Student: What is the starting design, and how does it sit on its target?

Tutor: It is a nanobody against a VapC family toxin from a type II toxin-antitoxin system of Alphaproteobacteria. All structures and binding outcomes here are computed, not measured.

Student: The target sequence is MYFDGTTLITLLADPDRAAAALVGAHRRFTSPLAVIEVLAARPDAGVTEFLDAQGIELRDMPPAHRLVEFAQAEGGADVGRLLHGACAAYYEAEVFVLPPQV

The starting binder, numbered sequentially along its chain, is QVQLQESGGGLVAAGGSLRLSCAASGNSIRRYRVGWYRQAPGKERELVASINNDGDTNYADSVKGRFTISRDNAKNTVYLAMASLKPEDTAVYYCAAVQLWYPVPDVRGPEYYQYWGQGTQVTVSS

Computed backbone of the complex, before any changes:
Amino acid sequence: MYFDGTTLITLLADPDRAAAALVGAHRRFTSPLAVIEVLAARPDAGVTEFLDAQGIELRDMPPAHRLVEFAQAEGGADVGRLLHGACAAYYEAEVFVLPPQV
Amino acid sequence: QVQLQESGGGLVAAGGSLRLSCAASGNSIRRYRVGWYRQAPGKERELVASINNDGDTNYADSVKGRFTISRDNAKNTVYLAMASLKPEDTAVYYCAAVQLWYPVPDVRGPEYYQYWGQGTQVTVSS
């Protein structure tokens, strides 16, 4: 499961929801892009501590040529979604989407 | 782009077992969440089970404990093992796929799946 910045921001704000939502999610990781998005929104967030507590690995961005190849193949209007998609694709992982609260 | 072909449907007695196969071509199933949907006459298409590349699964409540979805990346194939079959399981079963990097708000929603097979008929006799 790949976690984007919007998801991390939401989970950071609600630790009980985070624990419940991650049940059954195998192999958890994020990217420097997502971490930067968290810090841009919440500069004093304990993102490193959160990642460790939830077992979410921070992996490197894909190589430049793989980002370009992904963009050429997939297209799209939103650069942020394209970059997150490229991260998930490079590691062959599904993008995690947080279920709506009831 | 991926093409999907279902096989393994047929007529089976109630309480019996059947295994469906979804063979993919044109791309690797490693890139997709693959799901099984079914449609009975006069009913809407409903999720049966789905699986991603990490083995994360989702099942309809009506099939939990009876059906098992699995994948074989080397054969580029996804399977649905169906046990303790009931007449209510009678339907056309469809294989569907969506790219792993595409955000899917609800994996039960057939509208999020981009690629579909032709379907295979499963008929469970009383």

Tutor: In CDR1, Arg30 and Arg33 form salt bridges with target Glu92 and Glu94, respectively. In CDR2, Asn52 hydrogen-bonds to target Glu94 and Asn53 to the Glu92 backbone, while Asp54 pairs with target Arg27 and Asp56 engages Met1 and His26. In CDR3, Leu100 lies against target Ala93 and Glu94 and makes a backbone hydrogen bond with Val95. Trp101 rests on the target's helical Phe70, Glu74, Gly85 and Ala89, hydrogen-bonding to Glu74. Each trial is compared with the baseline, the best design so far.

Student: Does N52I+D54E reduce predicted affinity?

Tutor: Yes, sharply, leaving no reliable pose. Isoleucine cannot make Asn52's hydrogen bond to target Glu94, and glutamate may be too long for Asp54's pairing with Arg27.

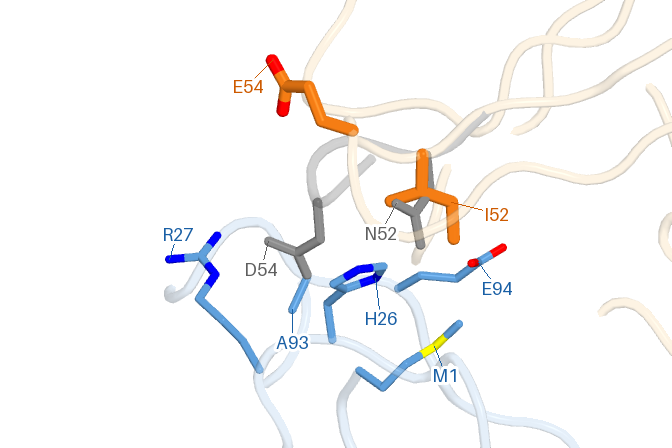
N52I+D54E overlaid on the earlier pose, with old side chains gray, new ones orange, and target residues, including Arg27 and Glu94, blue. Each close-up shows one of several predicted models, with close polar atoms joined by dashes; the text follows the consensus of the predictions, so the two can differ.

Student: Is Q99D+Y102R predicted to bind worse than the baseline?

Tutor: Yes, far worse, with no dependable placement. Binder Tyr102 has no steady contact to lose, but Gln99 grazes target Glu74, which might repel an aspartate.

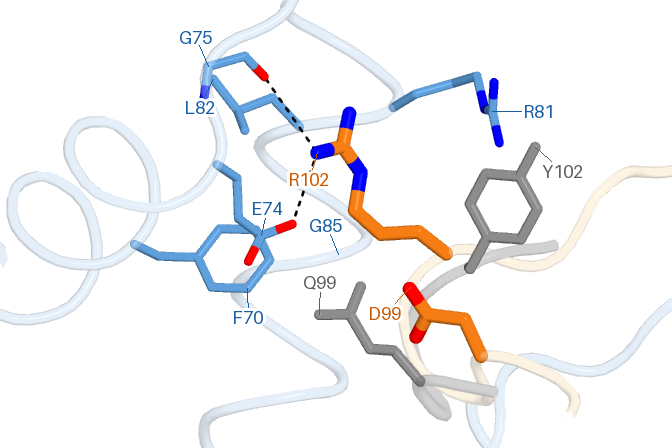
Q99D+Y102R with target Phe70, Glu74 and Arg81.

Student: In deciding what to keep, should we expect V98R+Q99A to bind worse?

Tutor: No, it is predicted to bind better, and it becomes the baseline. Binder Val98 has no steady contact, whereas Arg98 forms a salt bridge with target Glu94. Ala99 gives up a faint touch on Glu74. Elsewhere, binder Leu100 gains packing on target Glu92, Tyr102 hydrogen-bonds to Glu74, and Asp56 no longer sits near the like-charged Glu94. The bridge plausibly helps, though neither swap is tested alone.

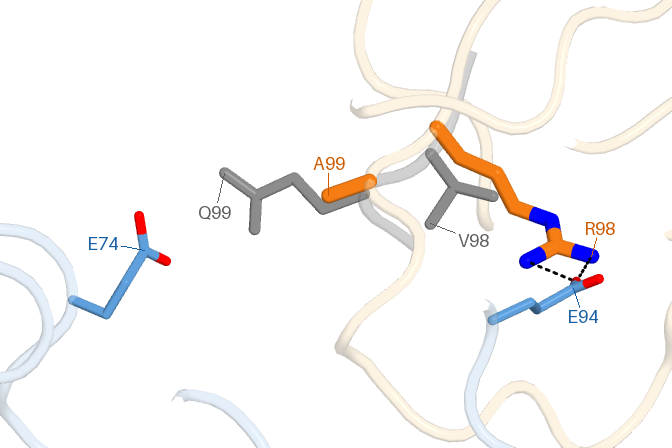
V98R+Q99A with target Glu74 and Glu94.

Student: Is D56S+Y102F likely to gain or lose affinity?

Tutor: It is predicted to lose heavily, and its pose is uncertain. Serine may fall short of Asp56's hydrogen bonds to target His26, and phenylalanine lacks the hydroxyl that Tyr102 offers Glu74.

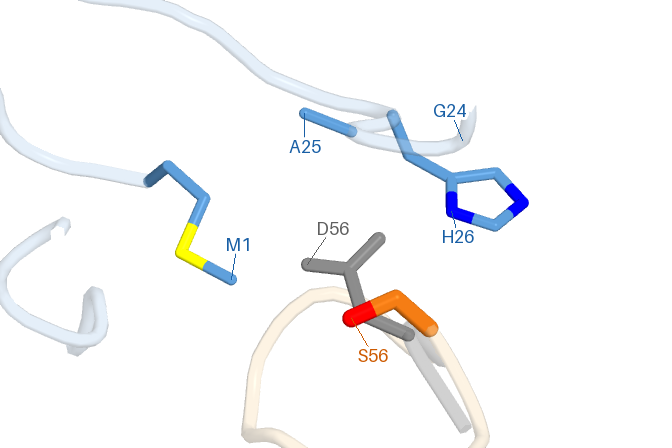
D56S overlaid on the earlier pose, with target Met1 and His26.

Student: Which way does affinity move with N52A+D54H+L100V?

Tutor: Steeply downward in the prediction, with no clear docking. The swaps remove the amide bonding to target Glu94 and the acid facing Arg27, and shorten the side chain lying along Glu92 to Glu94. Any could matter.

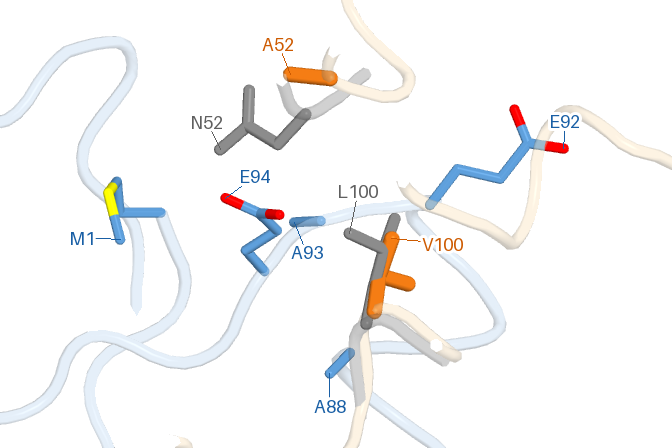
N52A and L100V with target Glu92, Ala93 and Glu94.

Student: Does N53L+D54F+D56N reduce computed affinity?

Tutor: Yes, greatly, and no pose is convincing. Leucine cannot copy Asn53's side-chain hydrogen bonding toward the target's Glu92 backbone, and CDR2 loses both acids facing His26 and Arg27, probably spoiling the polar match.

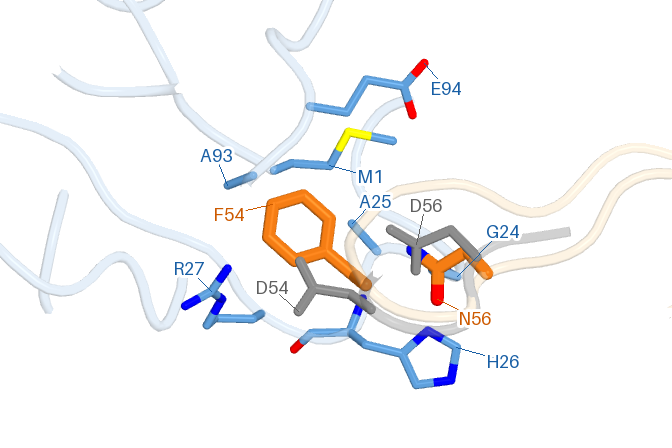
D54F and D56N overlaid on the earlier pose, with target His26 and Arg27.

Student: Is N52R+R98Y+V104Y a worse binder in the model?

Tutor: Yes, much worse, without a settled pose. Tyrosine removes Arg98's salt bridge to target Glu94. Arg52 could supply that charge, but may be too bulky for the asparagine's place. Binder Val104 only brushes target Val97.

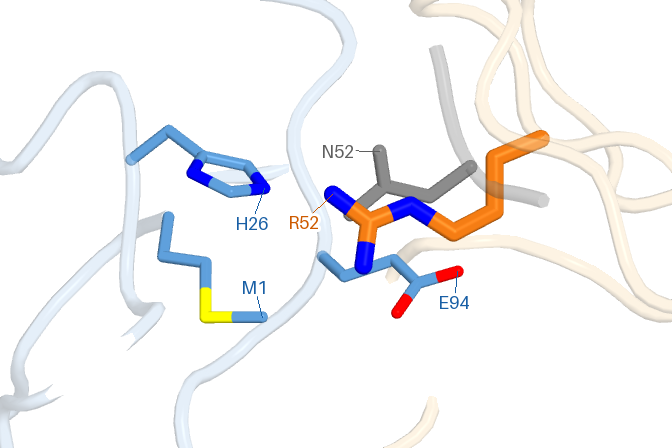
N52R with target Met1, His26 and Glu94.

Student: Should we expect weaker binding from N52R+D56Y+L100K?

Tutor: Yes, it is modelled as far weaker than the baseline, with no trustworthy placement. The swaps disturb contacts with target Glu94, His26 and Ala93 together. Adding positive charge near the target's acids apparently does not make up for that.

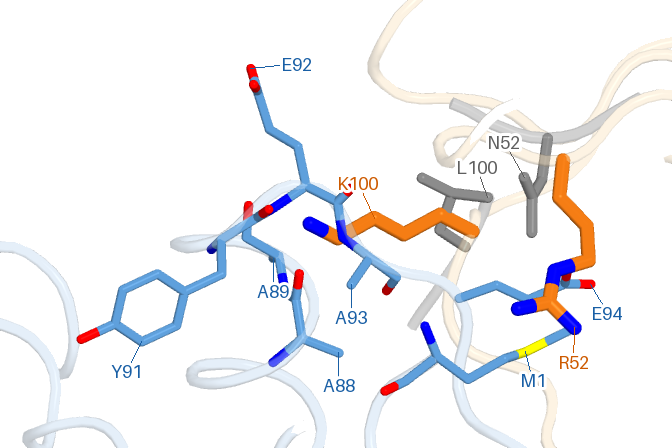
N52R and L100K overlaid on the earlier pose, with target Glu92, Ala93 and Glu94.

Student: Would D54S+L100Y+W101Y gain or lose affinity?

Tutor: A large loss is predicted, and the pose is unresolved. Serine cannot form Asp54's salt bridge to target Arg27. Tyr100 may crowd Ala93, and Tyr101 may cover the helical patch less fully than tryptophan.

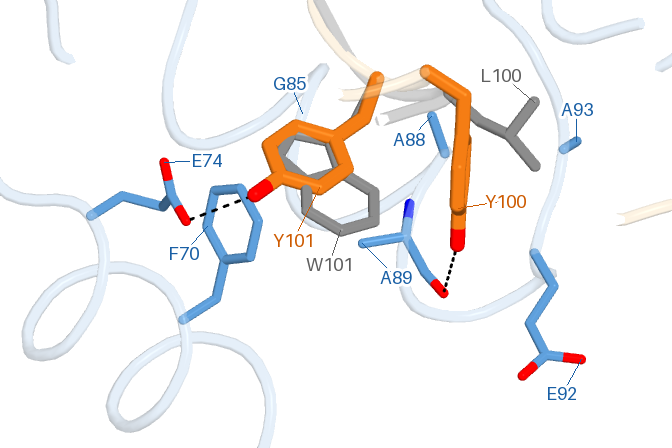
L100Y and W101Y with target Phe70, Glu74, Ala89 and Ala93.

Student: Where does R98Y+P103Y take affinity?

Tutor: Far downward, as modelled, with no firm pose. The charge pairing with target Glu94 goes again. Binder Pro103 rests against target Arg81 in the baseline, and replacing its rigid ring could also loosen CDR3.

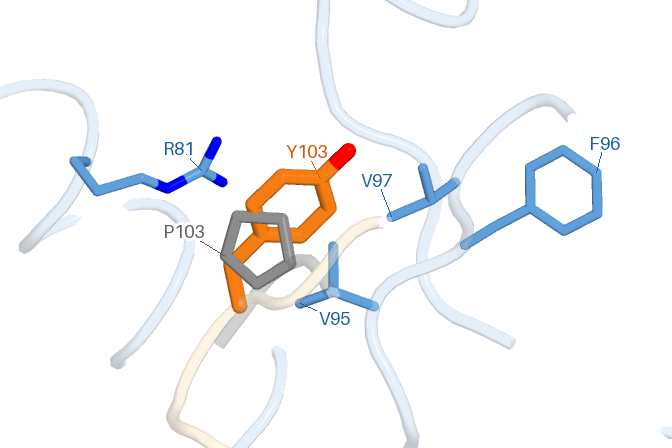
P103Y overlaid on the earlier pose, with target Arg81 and Val95.

Student: Does D54F+R98K+V104T lower predicted affinity?

Tutor: Yes, severely, and the placement is doubtful. Phenylalanine removes the acid paired with target Arg27. Lys98 stays positive but may not match arginine's reach to Glu94, while Thr104 alters only a glancing contact with Val97.

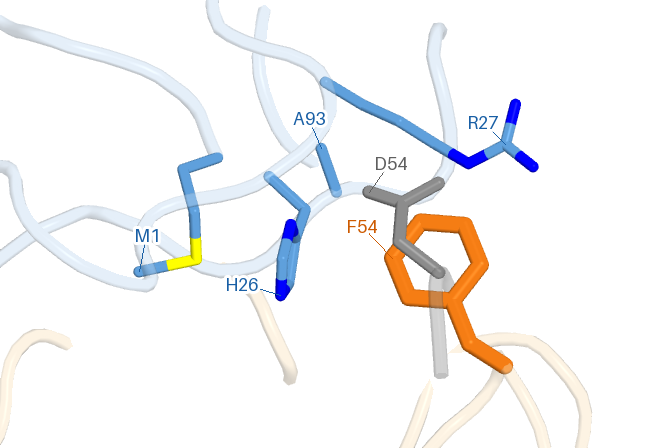
D54F with target His26 and Arg27.

Student: Is R30L+D54W+Y102E computed to bind worse?

Tutor: Yes, far worse, with no credible pose. The swaps remove the charges pairing with target Glu92 and Arg27, and put an acid where Tyr102 bonds to Glu74, probably causing repulsion.

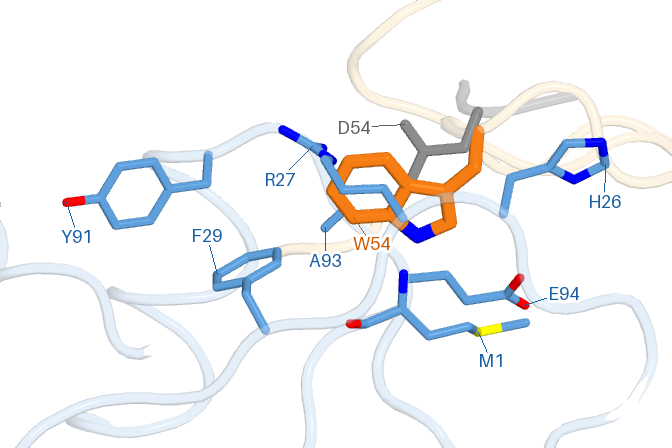
D54W overlaid on the earlier pose, with target His26, Arg27 and Phe29.

Student: Should R33G+R98K be expected to bind worse than the baseline?

Tutor: Yes, much worse, and it finds no reliable position. Both arginines form salt bridges with target Glu94. Glycine removes one side chain entirely, and lysine at the other site apparently cannot compensate.

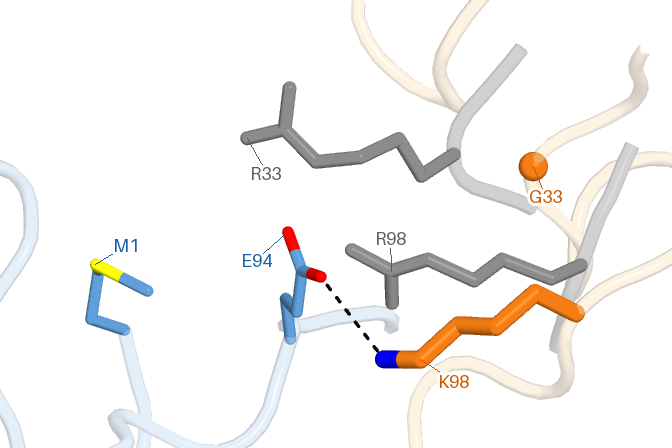
R33G+R98K with target Met1 and Glu94.

Student: Is R31K+V34M+Y102R likely to gain or lose affinity?

Tutor: It is predicted to gain, and becomes the baseline. At binder position 102, a hydrogen bond to target Glu74 becomes a salt bridge. Positions 31 and 34 make no steady contact before or after, so Arg102 is the likeliest contributor, though it is not isolated. Its earlier poor showing may reflect the accompanying Asp99 or the different baseline.

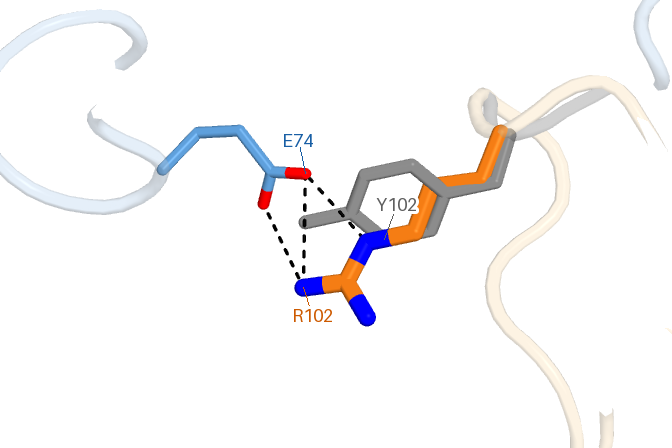
Y102R with target Glu74.

Student: Which direction does affinity move with R98S+L100E?

Tutor: Sharply downward in the prediction, and the pose is left in doubt. Serine cannot keep Arg98's salt bridge to target Glu94. Glutamate replaces Leu100's nonpolar packing with a negative charge beside target Glu92 and Glu94, which probably repel it.

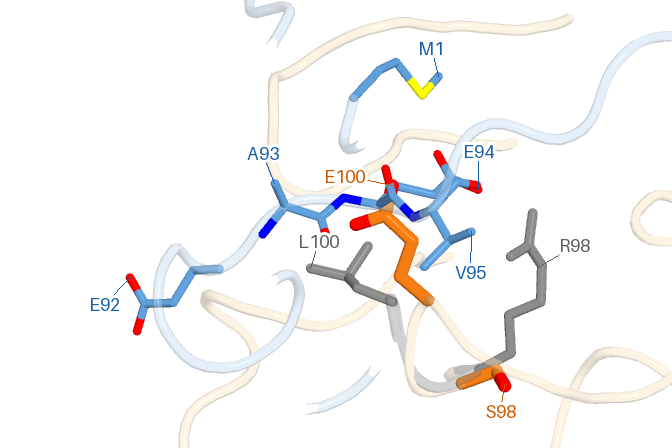
R98S+L100E overlaid on the earlier pose, with target Glu92, Ala93, Glu94 and Val95.

Student: Does G55K+V104Y reduce predicted affinity?

Tutor: Yes, it reduces it, so the baseline stays. Lys55 loses glycine's faint touch on target His26, Tyr104 just skims Val97 as valine does, and binder Leu100 loses its packing on Glu92. Replacing glycine might strain CDR2, but these small contact changes don't settle the cause.

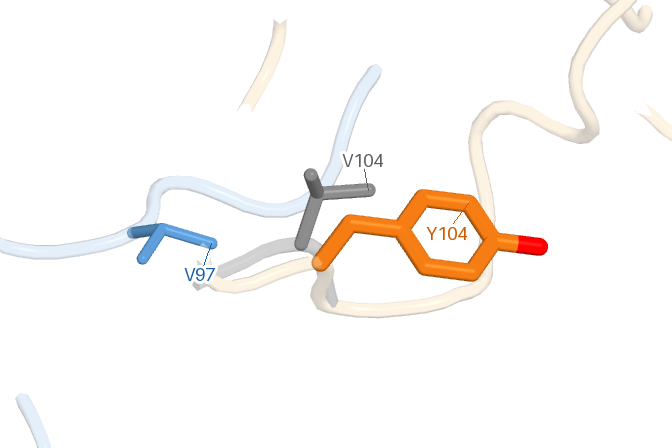
V104Y with target Val97.

Student: Which design comes out best overall?

Tutor: The one carrying R31K+V34M+V98R+Q99A+Y102R. It is predicted to bind far better than the start, with moderate confidence in its interface.

Its sequence is QVQLQESGGGLVAAGGSLRLSCAASGNSIRKYRMGWYRQAPGKERELVASINNDGDTNYADSVKGRFTISRDNAKNTVYLAMASLKPEDTAVYYCAARALWRPVPDVRGPEYYQYWGQGTQVTVSS

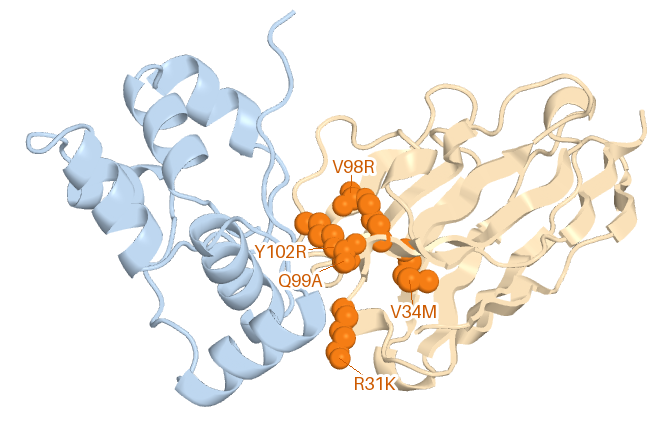
The final complex, with the target pale blue, the binder pale orange and changed side chains as orange spheres.

Student: What does this target want from a binder?

Tutor: The predictions favor arginines facing its acids: binder Arg30 at Glu92, Arg33 and Arg98 at Glu94, and Arg102 at Glu74. They favor compact polar residues in CDR2, with Asn52 and Asn53 hydrogen-bonding and Asp54 and Asp56 facing target Arg27 and His26. Binder Leu100 supplies aliphatic packing along target Glu92 to Glu94, and Trp101 a broad ring against the helical patch.

They disfavor stripping those charges, adding bulk in CDR2, or placing acids near the target's glutamates. Since every trial combines swaps, these preferences are inferences from the pattern.